# Tracing a minibinder's interface with a MarR family protein

The starting design was an 86-residue minibinder with three helices, set against a MarR family protein from Roseobacteraceae, possibly a single domain of it. All structures and binding outcomes here are predictions, with no experimental measurements behind them.

Target sequence: MANQTSTGISTTRAQKAVLVQLESQGNRITTLALRLGISKQATSKLVQDLEGKKLVTRVPDPDDSRASLIQFTDAGKAVVETTVLYFEGLELKLGAQIGREDLNLVKAKLKQVANIMDPHGF

Starting binder: MSKKIKKIIIILVAIFLLPPFDDDPPPFSDDVGELHEDAKDFVKDVAKNIDDPEKLEKFAKKALKLFKRYEKIKKNYKKMYKKIKN

Structure prediction before any mutation:
């Protein structure tokens, strides 16, 4: 069952990994599969799911009209932009309260301590 | 790490990750929504156990993991945004 909230379209970690690799001109599934280190079949399934969510679409490859490039839809671009603006807005509000320079110092020190206590990360 | 420093880490991460206003997360960002819910649960758990020194190390580690999740999610969306803008 897809994760339902009042606020969003659910995407899996694997689906987001595809989105992170997309370039403005679009990418062939074979290129995405190579970058992700997974099979073409697995990549194609992830892309199909993202198409169903209207986050990506296929366009003809200008170098070979028989091939397709995967790229963000306008809705997909809006999701990414809105999410970046959310993070920027949050940090602007915090910076207004404690000072931008102090906020940056806190972030740097928290990152440093986190790496010491969990050096492997994820 | 001293008890005082562990408390400072917990407080700073809680303040950093709490939604400071009545804003909902973006509608397509389930990873941001999950982070917010986990941060809210974390703050509630800390509040119930604030005087328990045996849980302080666990809370400090969890606070730092939440902060790393925040930074990773933000980095990924900024990377996507930069590619969309180019």
């Amino acid at each position: 069952m897809a994760n339902q909230t009042s606020t969003g379209i659910s995407t899996t970690r694997a689906q987001k990994a595809v989105l992170v690799q997309l370039e403005s001109q679009g990418n062939r599934i074979t290129t995405l599969a190579l970058r992700l280190g997974i099979s073409k079949q697995a990549t194609s399934k992830l892309v199909q799911d993202l198409e169903g969510k209207k986050l990506v679409t296929r366009v003809p490859d200008p170098d070979d009209s028989r091939a397709s490039l995967i790229q963000f839809t306008d809705a997909g671009k809006a999701v990414v932009e809105t999410t970046v603006l959310y993070f920027e807005g949050l940090e602007l509000k915090l910076g207004a309260q404690i000072g931008r320079e102090d906020l940056n110092l806190v972030k740097a020190k928290l990152k440093q301590v986190a790496n010491i206590m969990d050096p492997h990360g994820f | 790490m001293s008890k005082k420093i562990k408390k400072i880490i917990i407080i700073l991460v809680a303040i950093f990750l709490l939604p400071p206003f009545d804003d909902d997360p973006p509608p397509f960002s389930d990873d941001v929504g999950e982070l917010h819910e986990d941060a809210k649960d974390f703050v509630k758990d800390v509040a119930k156990n604030i005087d328990d020194p045996e849980k302080l190390e666990k809370f400090a580690k969890k606070a730092l993991k939440l902060f790393k999740r925040y930074e990773k999610i933000k980095k990924n969306y900024k990377k996507m945004y930069k590619k969309i803008k180019n």

The binder's third helix ran along the target, with Leu64 against target Met117, Tyr70 against target Phe87, and Met80 against target Leu19 and Val80. Its first helix met target Leu94 and Leu110, while the following loop and second helix reached target Lys16 and Tyr86. At each step, a script mutated the parent sequence, meaning the best design so far.

## Step 1

The binder received valine in place of Ile9, glutamate in place of Asp30 and aspartate in place of Tyr77. On the target, Ile9 had grazed Leu110, Asp30 had paired with Lys16, and Tyr77 had covered Val80 and Thr83.

Predicted binding was reduced. Asp77 took over the salt bridge to target Lys16 but left Val80, perhaps a poor exchange for aromatic packing.

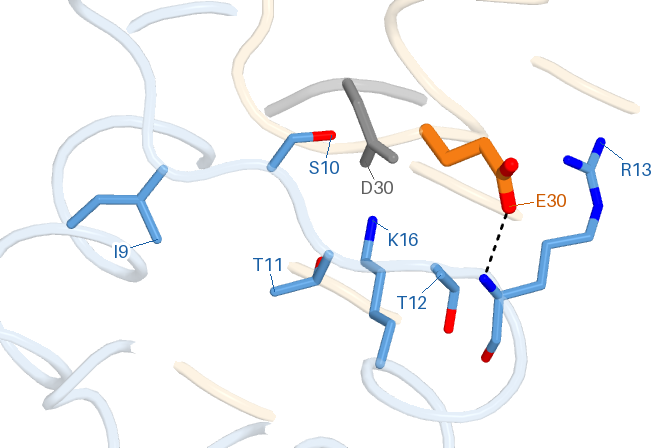
Glutamate (orange) in place of Asp30 (gray), with target Thr11, Arg13 and Lys16 in blue. Throughout, dashed lines are the polar contacts of just the one model drawn; only those that persist from model to model count as bonds in the text.

## Step 2

Asparagine went in place of Asp23, arginine in place of Lys61 and leucine in place of Lys68. Asp23 had lacked a stable partner; the lysines had touched target Met117, Ala114 and Asp118.

Predicted binding was improved, and all three were kept. Arg61 hydrogen-bonded to target Met117's backbone, Leu68 lay against target Ala114, and binder Glu71 paired with target Lys111. Any of these might have helped.

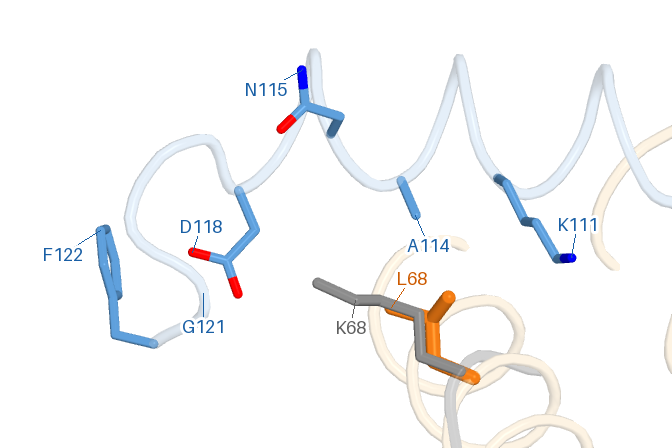
Leucine in place of Lys68, with target Ala114, Asp118 and Phe122.

## Step 3

Next came valine in place of Pro20, glutamate in place of Asp30 and arginine in place of Lys74. Pro20 had made no lasting contact, while Asp30 and Lys74 had paired with target Lys16 and Glu91, respectively.

The set was predicted to improve binding and entered the parent sequence. Binder Val20 reached target Leu90, and binder Leu35 met target Phe87. Arg74 preserved its salt bridge while Glu30 lost its own, so added hydrophobic packing seems the likelier explanation.

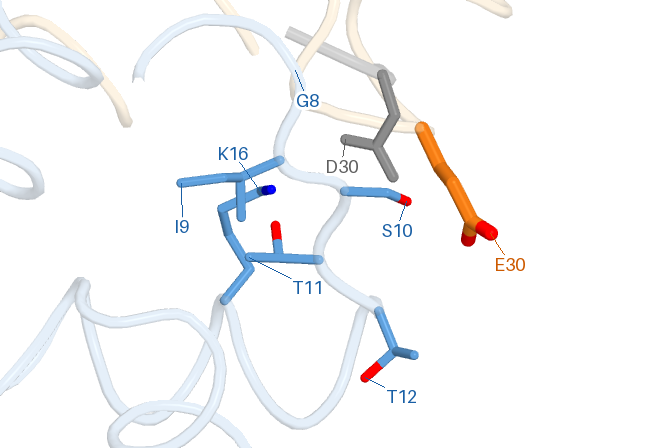
Glutamate in place of Asp30, with target Ser10, Thr11 and Lys16.

## Step 4

This step put lysine in place of Glu30, threonine in place of Phe67 and phenylalanine in place of Tyr70. On the target, Glu30 had skimmed the Ser10 loop, Phe67 had covered Lys107, Leu110 and Lys111, and Tyr70 had hydrogen-bonded to Glu91.

Predicted binding was reduced. Thr67 retained only target Leu110, and Phe70 lacked the bonding hydroxyl. These losses probably outweighed Lys30's new backbone bond to target Ile9.

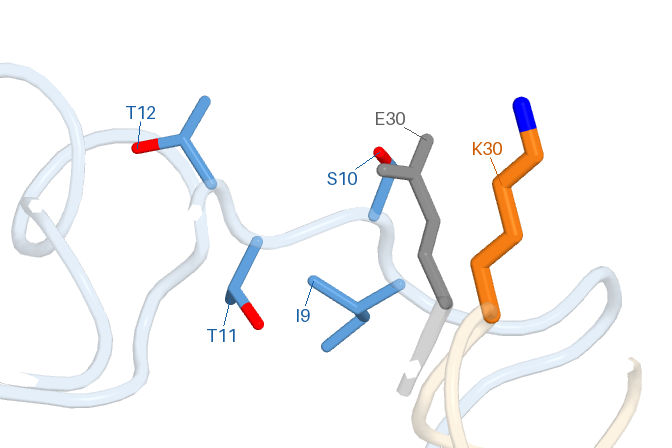
Lysine in place of Glu30, with target Ile9 and Ser10.

## Step 5

The mutations were aspartate in place of Glu30 and lysine in place of both Arg61 and Leu68. Glu30 had brushed target Ser10; the other two had lain against target Phe122 and its neighbours.

Predicted binding was essentially unchanged, and the parent sequence stayed. Asp30 hydrogen-bonded to target Ser10, while both lysines missed Phe122. Either the effects cancelled or each was small.

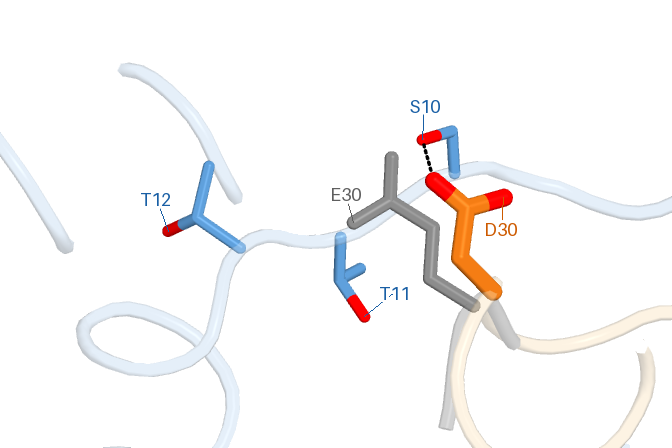
Aspartate in place of Glu30, with target Ser10, Thr11 and Thr12.

## Step 6

Tryptophan was tried in place of His36, with lysine in place of Met80. His36 had hydrogen-bonded to target Tyr86, and Met80 had nestled among target Lys16, Leu19, Val20 and Val80.

The pair was predicted to impair binding. Trp36 lost hold of the target, and Lys80 brought a charge into a largely hydrophobic pocket, where shedding water is probably costly.

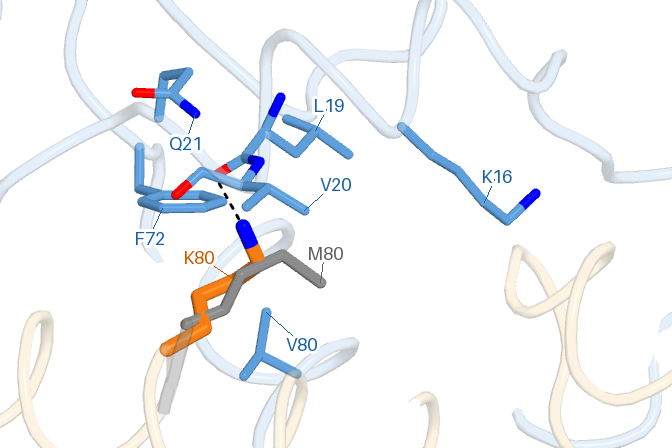
Lysine in place of Met80, with target Leu19, Val20, Phe72 and Val80.

## Step 7

The binder took methionine in place of Pro26, which had rested on target Thr83 and Tyr86, and tyrosine in place of Glu30, which had skirted target Ser10.

Predicted binding was reduced. Tyr30 made a backbone bond to target Ile9, but Met26 kept only target Tyr86. Removing proline's rigid ring may have loosened the binder loop.

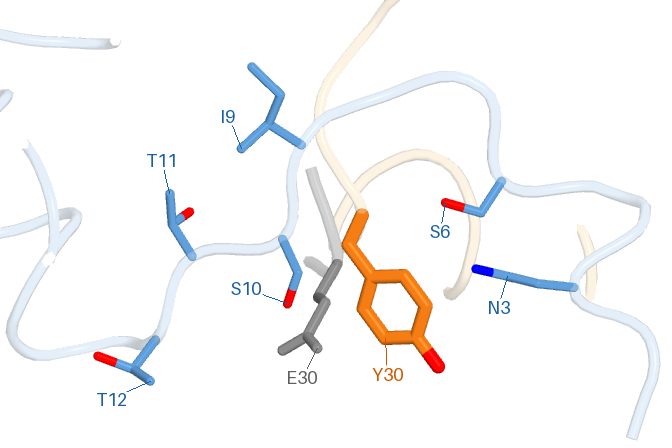
Tyrosine in place of Glu30, with target Ile9 and Ser10.

## Step 8

Isoleucine went in place of Val13, glutamate in place of Pro25 and leucine in place of Met80. The originals had touched target Leu110, Tyr86 and the Leu19 pocket, respectively.

These mutations were predicted to impair binding. Ile13 held its contact, but Glu25 left target Tyr86 and Leu80 no longer reached target Lys16. Lost proline packing or leucine's branched shape could be responsible.

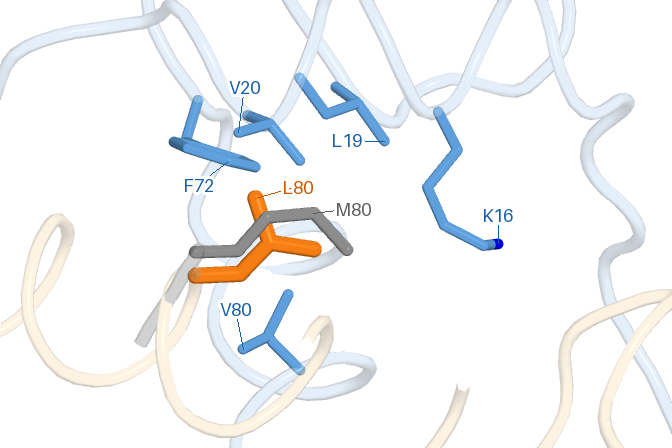
Leucine in place of Met80, with target Lys16, Leu19, Val20 and Val80.

## Step 9

This variant carried arginine in place of His36, lysine in place of Arg74 and isoleucine in place of Met80. Their respective target partners had included Tyr86, Glu91 and the Leu19 pocket.

Predicted binding was reduced. Lys74 preserved the salt bridge, Arg36 disengaged, and Ile80 traded target Lys16 for Phe72. The missing histidine bond and altered pocket fit are both plausible causes.

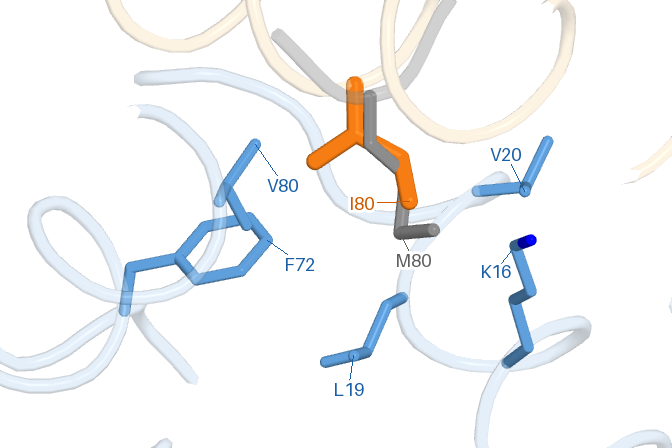
Isoleucine in place of Met80, with target Leu19, Phe72 and Val80.

## Step 10

Histidine came in place of Leu12, asparagine in place of Asp31 and phenylalanine in place of Leu64. On the target, Leu12 had grazed Leu110, Asp31 had paired with Lys16, and Leu64 had covered the Met117 patch.

Predicted binding was about the same, so none was kept. His12 gained packing around target Val106 and Phe64 stayed on its patch, possibly offsetting the salt bridge that neutral Asn31 could not make.

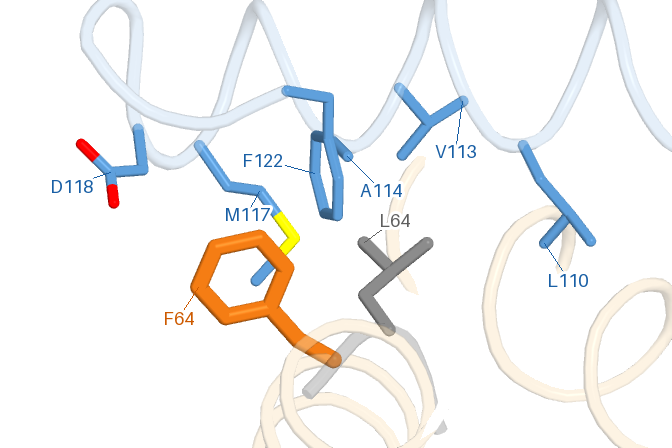
Phenylalanine in place of Leu64, with target Ala114, Met117 and Phe122.

## Step 11

The step introduced proline in place of Ile15 and glutamine in place of Glu30, residues that had only brushed target Leu94 and the Ser10 loop.

With predicted binding effectively unchanged, the parent sequence stood. Both newcomers settled against those partners, but binder Val20 and Asn23 left target Leu90, suggesting an even trade.

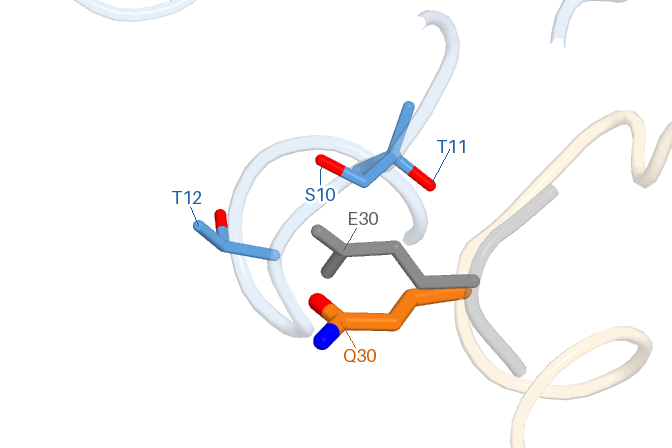
Glutamine in place of Glu30, with target Ser10, Thr11 and Thr12.

## Step 12

Tyrosine went in place of Phe16 and methionine in place of Leu35. Phe16 had sat among target Leu94, Leu103 and Lys107, and Leu35 against target Phe87.

Predicted binding scarcely moved, and neither was retained. Both preserved their packing. Tyr16 gained a hydrogen bond to target Glu91 as binder Tyr70 lost one, apparently just exchanging donors.

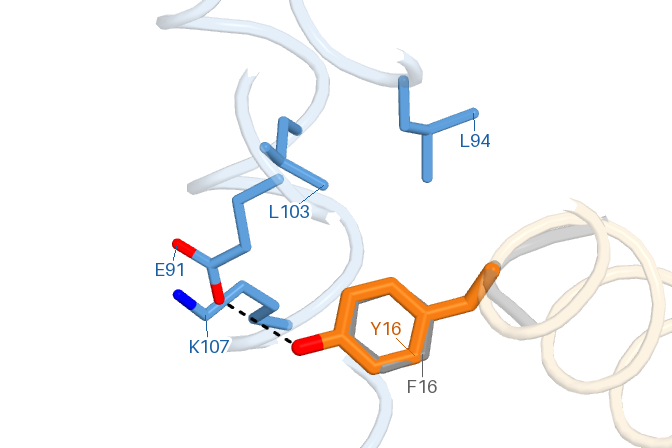
Tyrosine in place of Phe16, with target Glu91, Leu94 and Leu103.

## Step 13

The binder received methionine in place of Ile15, glutamate in place of Asp31 and arginine in place of Leu35. In turn, these had grazed target Leu94, paired with target Lys16 and leaned on target Phe87.

Predicted binding was reduced. Met15 and Glu31 behaved like their predecessors, but Arg35 abandoned the aromatic ring and binder Tyr70 lost target Glu91, which likely explains the decline.

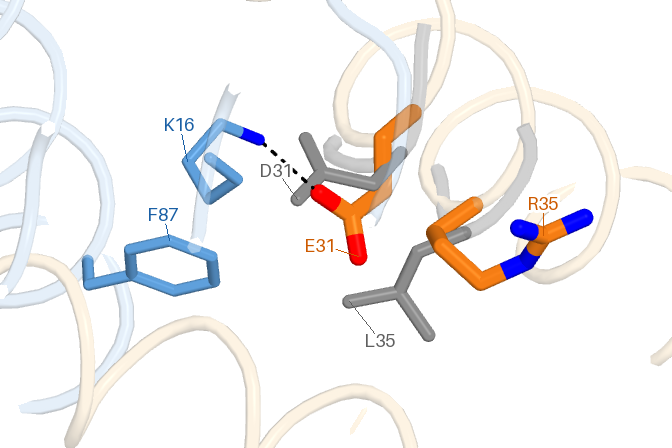
Glutamate in place of Asp31 and arginine in place of Leu35, with target Lys16 and Phe87.

## Step 14

Isoleucine was tried in place of Val32, with histidine in place of Glu71. Val32 had fitted against target Tyr86 and Phe87; Glu71 had formed salt bridges with target Lys107 and Lys111.

Predicted binding was greatly reduced. Ile32 shifted to target Thr83, and His71 touched target Lys111 without either bridge. Extra bulk and lost charge pairing may both have contributed.

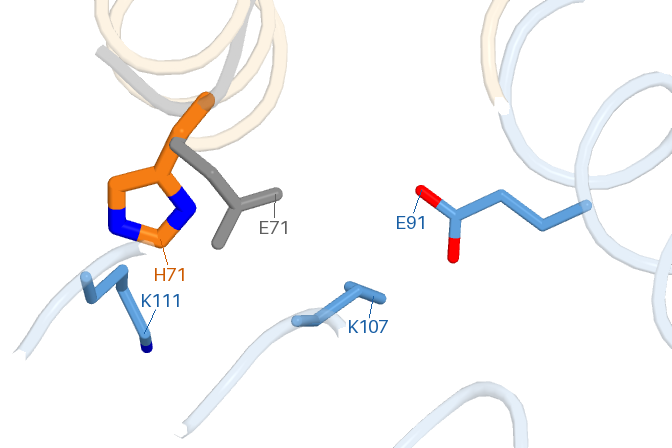
Histidine in place of Glu71, with target Glu91, Lys107 and Lys111.

## Step 15

Glutamate went in place of Val32, beside the target's Tyr86 and Phe87, and lysine in place of Glu71, the partner of target Lys107 and Lys111.

The pair was predicted to impair binding severely. Glu32 paired with target Lys16 but left Tyr86, and Lys71 hardly reached the target. An acid on an aromatic patch and a base facing lysines were probably both poor matches.

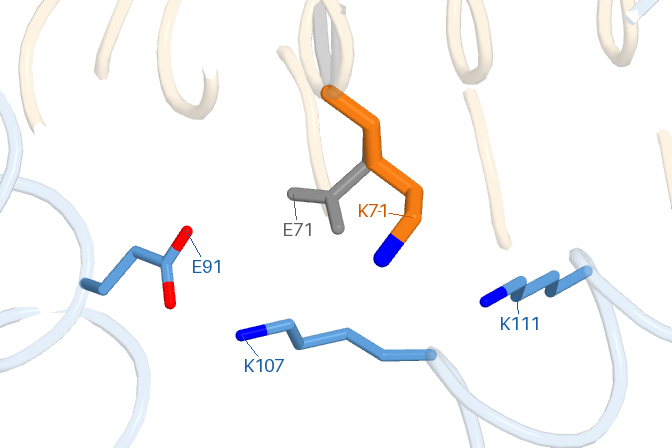
Lysine in place of Glu71, with target Glu91, Lys107 and Lys111.

## Step 16

The mutations were valine in place of Ile15 and lysine in place of both binder Val20 and His36. On the target, these had brushed Leu94, rested on Leu90 and bonded to Tyr86, respectively.

Predicted binding was reduced. Lys20 kept target Leu90 and bonded to its backbone, but Val15 and Lys36 found no stable partners, again suggesting a role for the histidine.

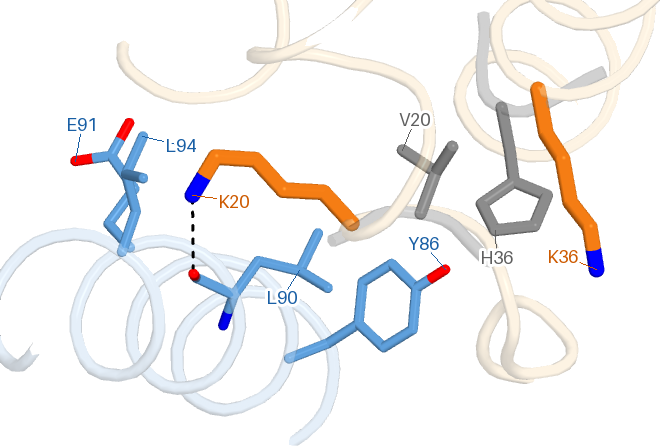
Lysines in place of binder Val20 and His36, with target Tyr86, Leu90 and Leu94.

## Step 17

Histidine came in place of Leu35, glutamine in place of Phe67 and lysine in place of Leu68. The originals had covered target Phe87, the Leu110 region and Phe122, respectively.

The set was predicted to impair binding. His35 disengaged and Gln67 kept only target Leu110. Lys68's bond to target Asp118's backbone seemingly could not repay the lost hydrophobic contact.

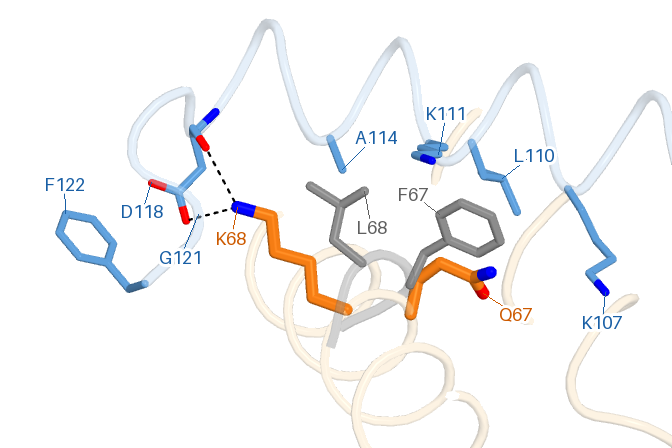
Lysine in place of Leu68 and glutamine in place of Phe67, with target Leu110, Ala114 and Asp118.

## Step 18

Phenylalanine went in place of Ser29, which had hydrogen-bonded to target Lys16, and aspartate in place of Asn76, which had lacked a lasting partner.

Predicted binding was improved, and both were kept. Phe29 lodged among target Thr11, Leu19, Val79 and Thr83, Asp76 paired with target Lys16, and the binder backbone bonded to target Thr11. The mutations may have been complementary, one burying surface while the other took over the lysine.

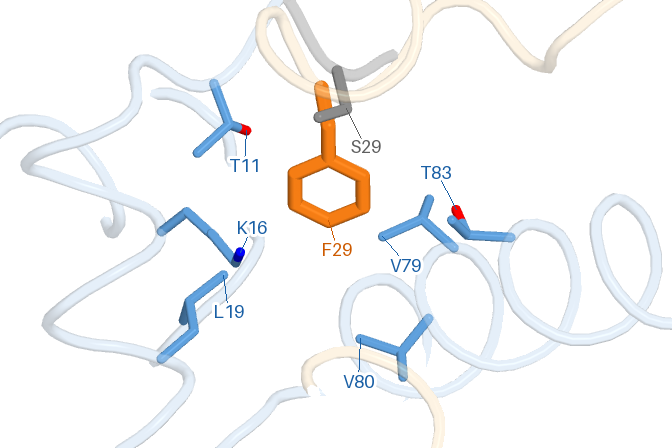
Phenylalanine in place of Ser29, with target Thr11, Leu19, Val79 and Thr83.

## The resulting design

The best design combined steps 2, 3 and 18. Its predicted binding was greatly improved over the start, and its interface was modelled with confidence.

Final binder: MSKKIKKIIIILVAIFLLPVFDNDPPPFFEDVGELHEDAKDFVKDVAKNIDDPEKLEKFARKALKLFLRYEKIRKDYKKMYKKIKN

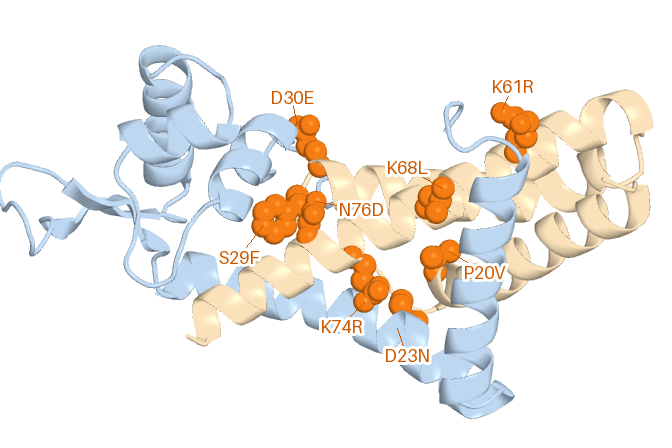
The whole final complex, with the target pale blue, the binder pale orange and side chains differing from the start as orange spheres.

## What this target wants

Because mutations always came in groups, lessons about single positions are inferences. The predictions favor well-fitted hydrophobic side chains: binder Phe29 and Met80 around target Leu19, binder Val32 and Leu35 on target Phe87, binder Val20 on target Leu90, and binder Phe67 on target Leu110. Methionine was also tolerated at binder position 35.

Around that packing, they favor binder acids at 71 and 76 facing target lysines, a base at 74 and a tyrosine hydroxyl facing target Glu91, and binder His36 against target Tyr86. Binder position 30 showed no clear preference.

The predictions argue against polar replacements for binder Leu35 or Phe67, charged or branched replacements for Met80, and removing His36 or the prolines at 25 and 26. Above all, they favor preserving binder Val32 and Glu71, whose joint replacement brought the largest predicted losses.